An aspartate on one strand of the ribonuclease E inhibitor RraB, from Bacillales, lay within reach of a pair of arginines from the starting antibody Fv. It belonged to a broad, acidic site of strands, loops and helices, with aromatic side chains scattered among the charges. All structures and binding effects described here were predicted by computer, and none was measured.

Target sequence: MSETIEELRQRESLDLETINALKKEGSNFEKEHYLEHYFFLKTESSIEEIARRLNDMGYDLYEPNLVEEDQQELFMFKVAKKCFIEPDMIFETTKYLTELAIQFGGSASCYDGWETQVIK

Starting Fv: VH: QVQLVQSGAEVRKPGASVTVSCKTSGYELAFQEIVWVRQAPGQGLEWMGVIRLKSGRKYFAQKFKGRVTLTRDTSTSTVFMELSSLRSDDTAIYYCARDPRSGGGAGGDPGDIFWGQGTLVTVSS VL: DIVMTQSPLSLPVTPGEAASISCRSSQSHGFVFFIKPVDWYLQKPGQSPQLLIYLTSHKATGVPHRFSGSGSGTEFTLKISRVEAEDVGVYYCMQDTHNATFGQGTKVEIK

Residues are numbered sequentially along each chain, not by an antibody numbering scheme.

## Round 1: heavy-chain E28Q + G107Y

Heavy-chain E28 in CDR-H1 only grazed target E25, and G107 in CDR-H3 only grazed target K82. With E28Q + G107Y, predicted binding was essentially unchanged, so the starting design stayed. The new side chains could not be placed reliably, leaving their contacts unknown.

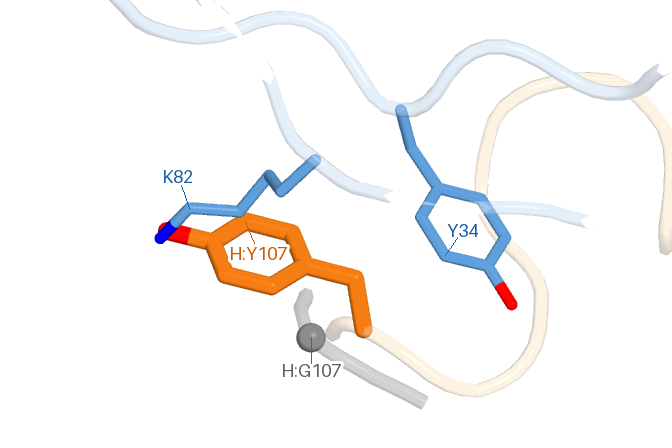
Heavy-chain G107Y near target Y34 and K82, with the old side chain gray, the new one orange and target residues blue. Each close-up shows one of several predicted models, with close polar atoms joined by dashes; the description keeps to bonds found in a majority of the models.

## Round 2: light-chain F34W + N99R

Light-chain F34 in CDR-L1 nestled among target A51, L61 to P64, and F77, while N99 in CDR-L3 brushed target N65 to V67. F34W + N99R scored level with the starting design and was set aside. The modelled pose was too uncertain to show how either larger side chain fitted.

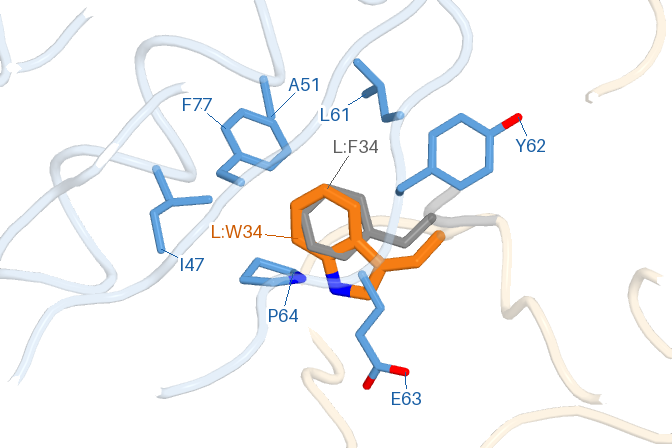
Light-chain F34W among target I47, A51, L61 to P64, and F77.

## Round 3: heavy-chain P100L + G107H

Both changes fell in CDR-H3, where P100 had no lasting hold on the target and G107 skimmed target K82. Computed binding went up with P100L + G107H, which became the best design so far. Heavy-chain H107 rested against target D60 and hydrogen-bonded to it, while L100 just reached target Q117. A hydrogen-bond donor beside an acid is a plausible gain, but the two changes were not tested separately.

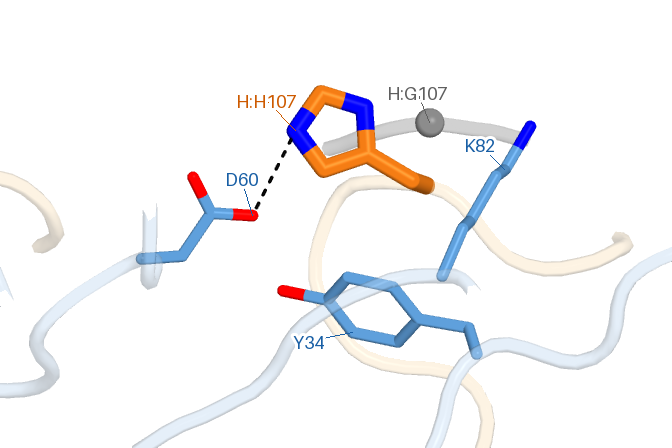
Heavy-chain G107H with target Y34, D60 and K82.

## Round 4: heavy-chain F31L + light-chain K36P

Heavy-chain F31 in CDR-H1 leaned on target helix residues T18 and L22, and light-chain K36 in CDR-L1 formed a salt bridge with target E63. The modelled interaction got much weaker with F31L + K36P, and the pair was dropped. No dependable pose emerged. Leucine offers less surface than phenylalanine, and proline is uncharged and constrains the backbone, so either could have been responsible.

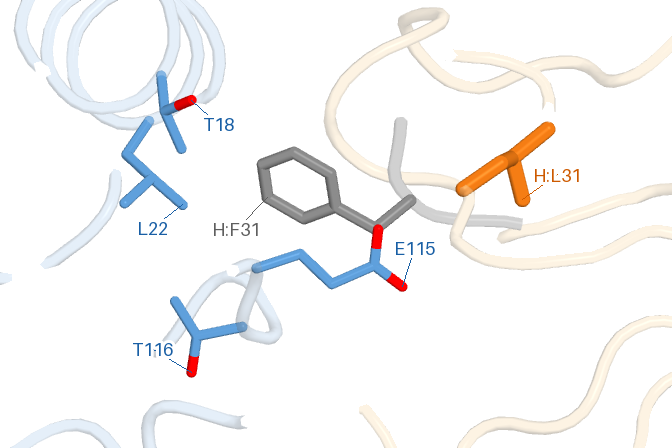
Heavy-chain F31L beside target T18, L22, E115 and T116.

## Round 5: heavy-chain R57I

Heavy-chain R57 in CDR-H2 lay against target F40 and formed salt bridges with target E69 and D112. R57I scored far below the best design so far and was discarded. Although the new pose was uncertain, this single change showed that the arginine mattered to the prediction. Isoleucine could cover an aromatic ring, but it presumably left the neighboring acids without a partner.

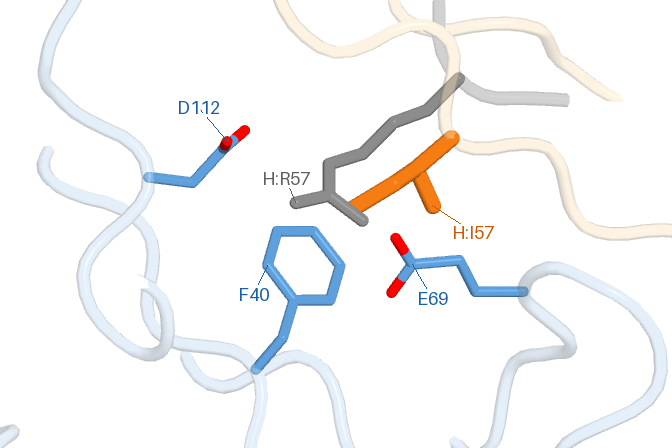
Heavy-chain R57I with target F40, E69 and D112.

## Round 6: light-chain F34Y + N99G

In the best design so far, light-chain F34 rested on target L61, and N99 made only glancing contact with target N65. Predicted binding was greatly improved by F34Y + N99G, and both were carried forward. Light-chain Y34 spread across target L61 to P64 and F77, and the backbone of G99 hydrogen-bonded to target N65. Farther away, heavy-chain E28 gained a salt bridge with target K24. Better ring seating and a closer CDR-L3 backbone may both have helped, though the credit cannot be divided.

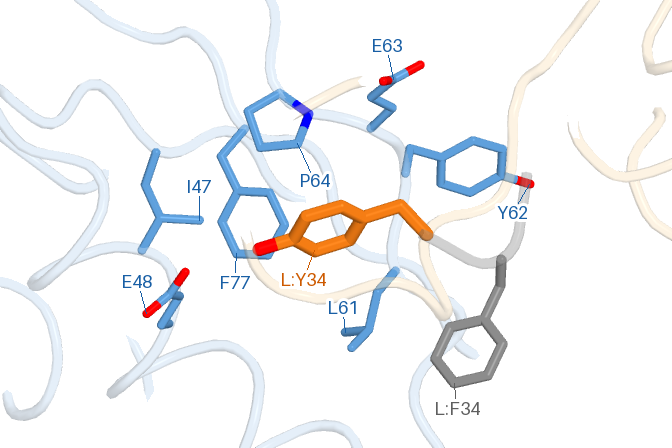
Light-chain F34Y among target I47, E48, L61 to P64, and F77.

## Round 7: heavy-chain G111T + light-chain Y34G

Heavy-chain G111 in CDR-H3 sat at the edge of contact with target Q117, while light-chain Y34 covered target L61 to P64 and F77. With G111T + Y34G, computed binding went down, so neither was kept. Heavy-chain T111 settled against target Q117, but light-chain G34 merely skimmed target L61 to E63. Losing the ring probably cost more than the threonine supplied.

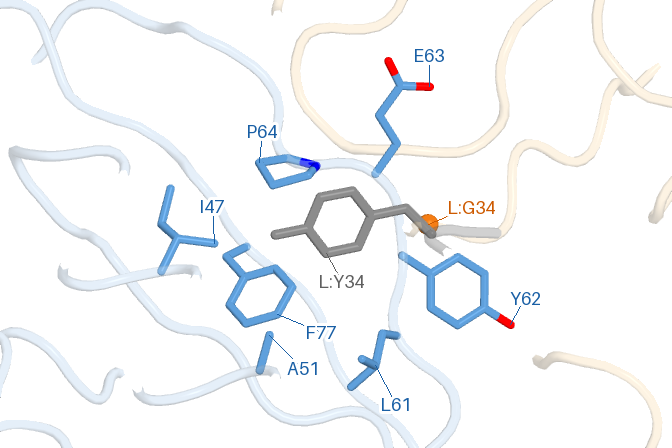
Light-chain Y34G with target I47, A51, L61 to P64, and F77.

## Round 8: heavy-chain R52Q + L100N

Heavy-chain R52 in CDR-H2 lay on target Y38, formed salt bridges with target D112 and E115, and hydrogen-bonded to the D112 backbone. Heavy-chain L100 only brushed target Q117. R52Q + L100N sharply reduced predicted binding and was abandoned. The antibody shifted, and neither new residue kept a consistent contact. The arginine had far more to lose, making its replacement by a shorter, neutral side chain the likelier cause.

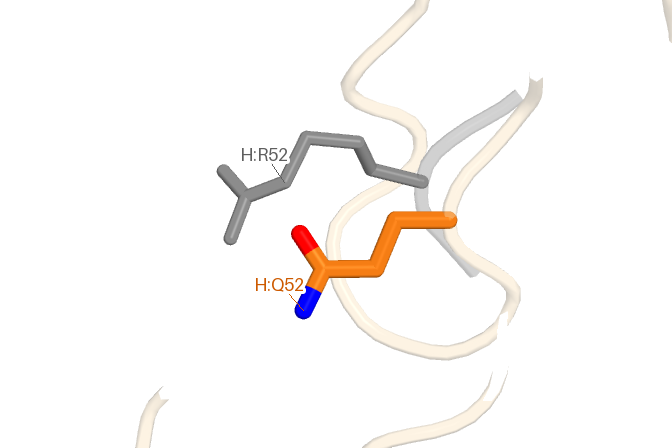
Heavy-chain R52Q, with the old binder overlaid on the new pose and no target residue near enough to draw.

## Round 9: heavy-chain G103T

Heavy-chain G103 in CDR-H3 hydrogen-bonded through its backbone to target E36. G103T scored below the best design so far, and glycine stayed. The threonine made only faint contact with target E36, and the bond disappeared. Glycine allows backbone angles that a branched residue resists, which may have let the loop reach the acid.

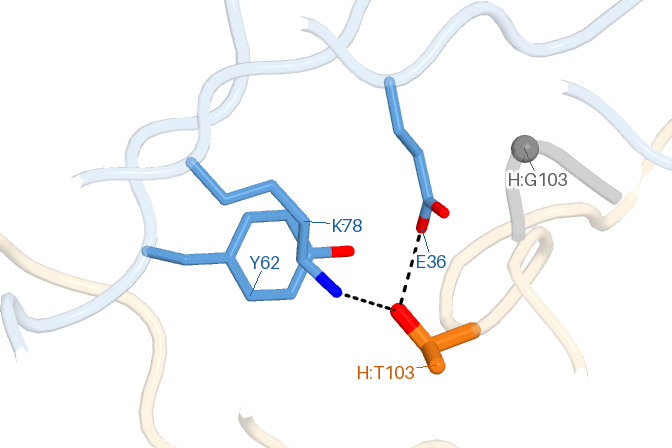
Heavy-chain G103T near target E36, Y62 and K78, with the old binder overlaid on the new pose.

## Round 10: heavy-chain K54Q

Heavy-chain K54 in CDR-H2 hydrogen-bonded to target T18 and to the backbone of target W114. The modelled interaction got stronger with K54Q, making this the best design so far. Glutamine kept the same bonds, while heavy-chain R52 gained packing against target E115 and heavy-chain E28 against target K24. The lysine had formed no salt bridge, so a neutral amide may have done the same job without the cost of shielding a charge from water.

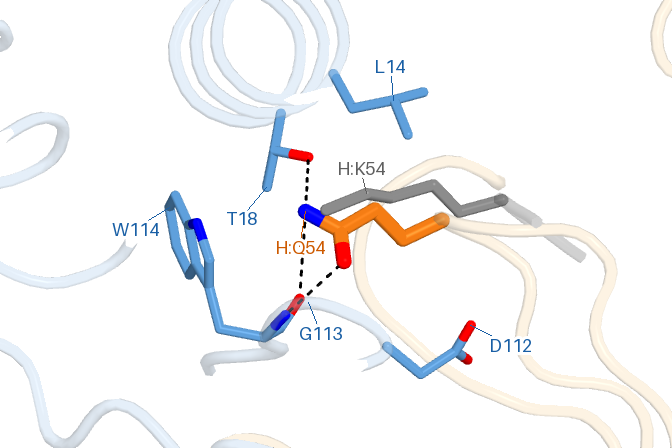
Heavy-chain K54Q with target L14, T18 and D112 to W114.

## Round 11: light-chain K36P + H98R

Light-chain K36 lay along target E63 in a salt bridge. Light-chain H98 in CDR-L3 touched target M76 and hydrogen-bonded through its backbone to target N65. Computed binding fell steeply with K36P + H98R, and the pair was rejected. The pose moved, leaving light-chain P36 hardly in contact with target E63 and R98 against target L66. K36P had also been part of the large drop in round 4, which casts suspicion on it without isolating it.

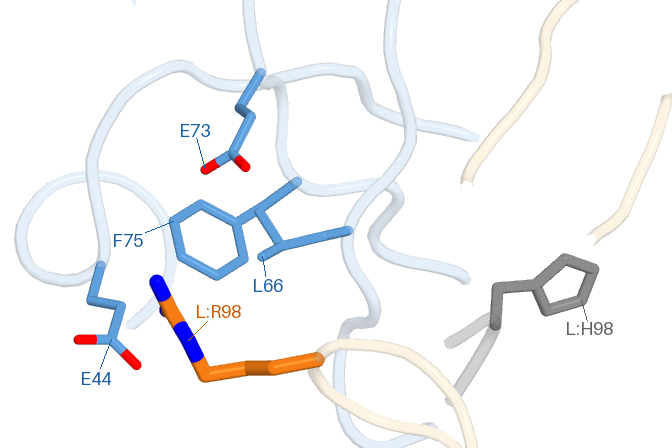
Light-chain H98R near target E44, L66, E73 and F75, with the old binder overlaid on the new pose.

## Round 12: heavy-chain R101T

Heavy-chain R101 in CDR-H3 had no persistent partner on the target. Predicted binding was reduced by R101T, so arginine remained. The threonine did hydrogen-bond to target K78, and the direct contacts do not explain the decline. Removing a positive charge may have weakened the longer-range attraction to this acidic surface.

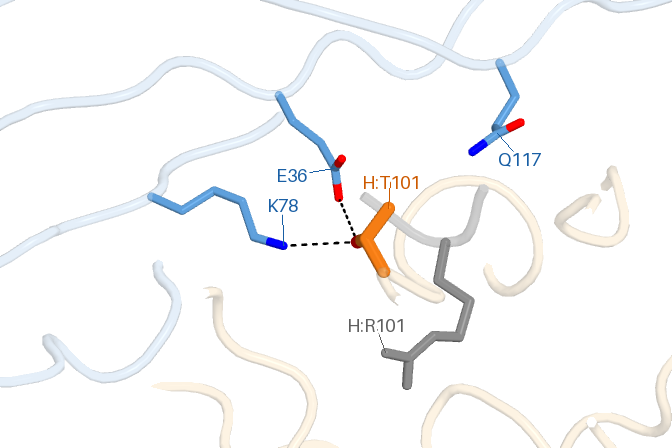
Heavy-chain R101T with target E36, K78 and Q117.

## Round 13: heavy-chain A106L + light-chain F33L

Heavy-chain A106 in CDR-H3 made no regular contact, and light-chain F33 in CDR-L1 leaned on target N55. A106L + F33L left computed binding about where it was and was not adopted. Heavy-chain L106 grazed target Y34, D60 and Y62, while light-chain L33 lost touch with the target. Either both effects were small or they offset each other.

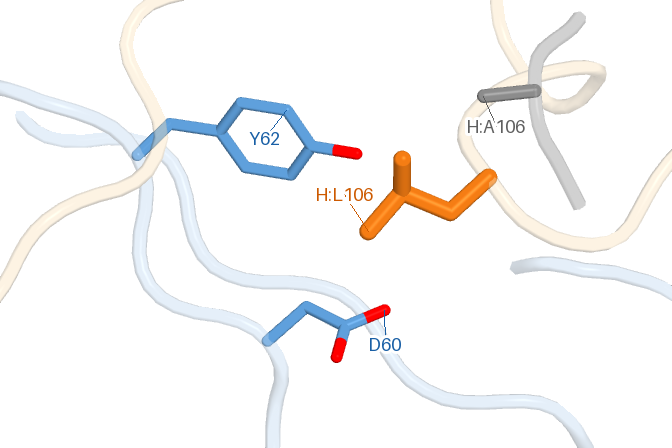
Heavy-chain A106L beside target D60 and Y62.

## Round 14: heavy-chain S55M

Heavy-chain S55 in CDR-H2 hydrogen-bonded to target D112. With S55M the modelled interaction got weaker, and serine was retained. Methionine pressed against target L14 and D112 but lost that bond, and heavy-chain Q54 lost its bond to the target W114 backbone. Nonpolar bulk was apparently a poor trade for a small hydroxyl beside the acid.

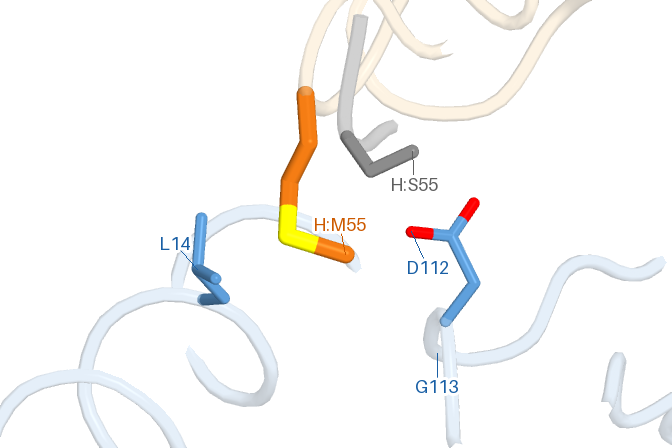
Heavy-chain S55M with target L14, D112 and G113.

## Round 15: heavy-chain H107D

Heavy-chain H107 rested against target Y34 and hydrogen-bonded to target D60. H107D scored about the same as the best design so far, so histidine stayed. The aspartate formed a salt bridge with target K82 instead. With both an acid and a base nearby, this position seemed able to exchange one polar partner for another.

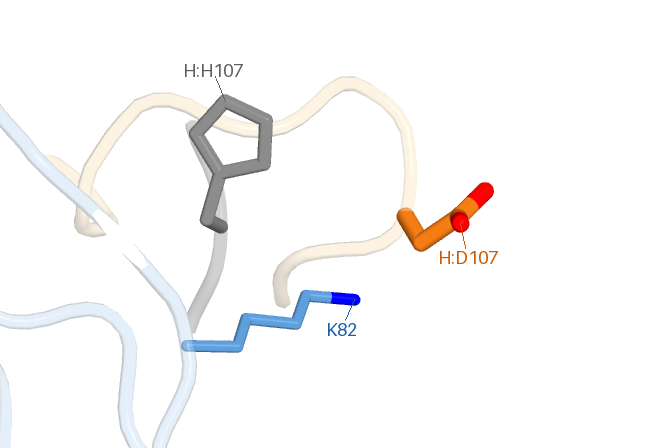
Heavy-chain H107D near target K82, with the old binder overlaid on the new pose.

## Round 16: heavy-chain R52K + P110A

Heavy-chain R52 lay against target Y38 and E115, formed salt bridges with target D112 and E115, and bonded to the D112 backbone. The backbone of heavy-chain P110 in CDR-H3 hydrogen-bonded to target Q117. Predicted binding was greatly reduced by R52K + P110A, and neither was kept. Heavy-chain K52 preserved the salt bridges but lost the packing and the backbone bond, while A110 only brushed target Q117. Together with round 8, this suggests that arginine's flat, hydrogen-bonding tip mattered beyond its charge, although losing the proline may also have contributed.

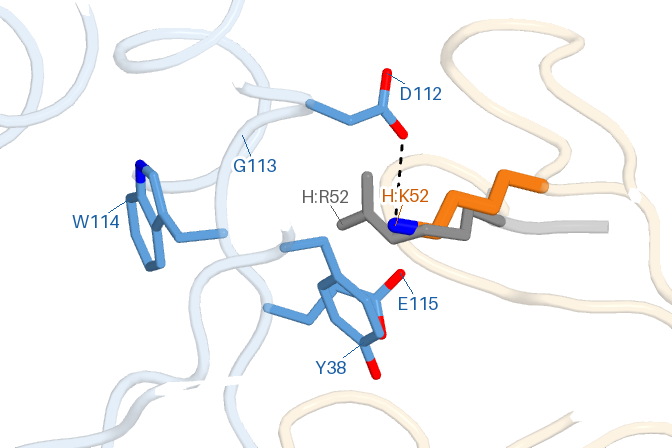
Heavy-chain R52K with target Y38 and D112 to E115.

## Round 17: heavy-chain R57N + light-chain G99L

Heavy-chain R57 lay against target F40 and D112, paired with the charges of target E69 and D112, and bonded to the target S109 backbone. Light-chain G99 made a backbone hydrogen bond to target N65. R57N + G99L scored far below the best design so far and was dropped. Light-chain L99 kept the backbone bond, whereas heavy-chain N57 held only a hydrogen bond to target D112. As in round 5, losing the long, charged arginine was the likely cause.

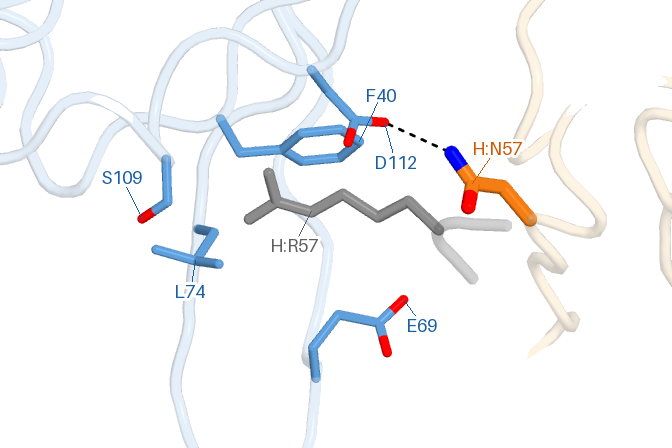
Heavy-chain R57N with target F40, E69, L74, S109 and D112.

## The overall best design

The design from round 10 was the best overall. It carried heavy-chain K54Q + P100L + G107H and light-chain F34Y + N99G. Its predicted binding was greatly improved over the start, and its interface was modelled with confidence.

Final Fv: VH: QVQLVQSGAEVRKPGASVTVSCKTSGYELAFQEIVWVRQAPGQGLEWMGVIRLQSGRKYFAQKFKGRVTLTRDTSTSTVFMELSSLRSDDTAIYYCARDLRSGGGAHGDPGDIFWGQGTLVTVSS VL: DIVMTQSPLSLPVTPGEAASISCRSSQSHGFVFYIKPVDWYLQKPGQSPQLLIYLTSHKATGVPHRFSGSGSGTEFTLKISRVEAEDVGVYYCMQDTHGATFGQGTKVEIK

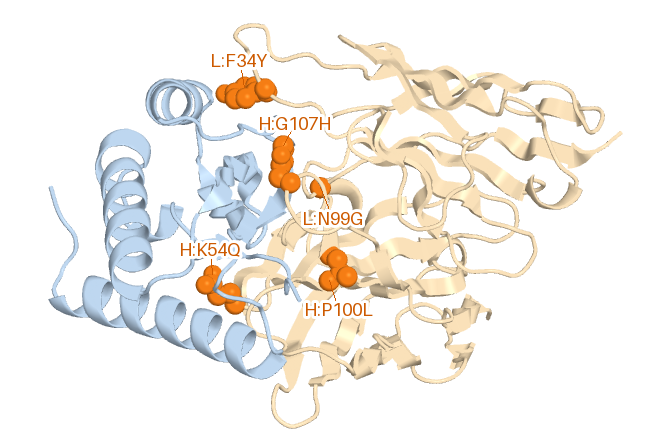
The whole final complex, with the target pale blue, the binder pale orange and side chains that differ from the start as orange spheres.

## What this target wants

Above all, the predictions favored arginines at heavy-chain 52 and 57, pairing with target D112, E115 and E69 while lying against target Y38 and F40. The evidence was firmest at 57, which was changed alone. Between them, a small hydroxyl at heavy-chain 55 and a neutral amide at 54 were preferred.

On the light chain, the predictions favored an aromatic ring at 34 over target L61 to P64 and F77, with tyrosine in the best combination. They also leaned toward lysine at light-chain 36 opposite target E63, and a CDR-L3 backbone close to target N65. In heavy-chain CDR-H3, arginine at 101 and glycine at 103 were preferred to threonine, while 107 accepted histidine or aspartate.

The changes to avoid, by these predictions, were replacing the CDR-H2 arginines, putting nonpolar bulk beside target D112, and probably removing the light-chain 34 ring or placing proline at light-chain 36. Positive charge was no universal answer to this acidic target, since heavy-chain 54 scored better without it.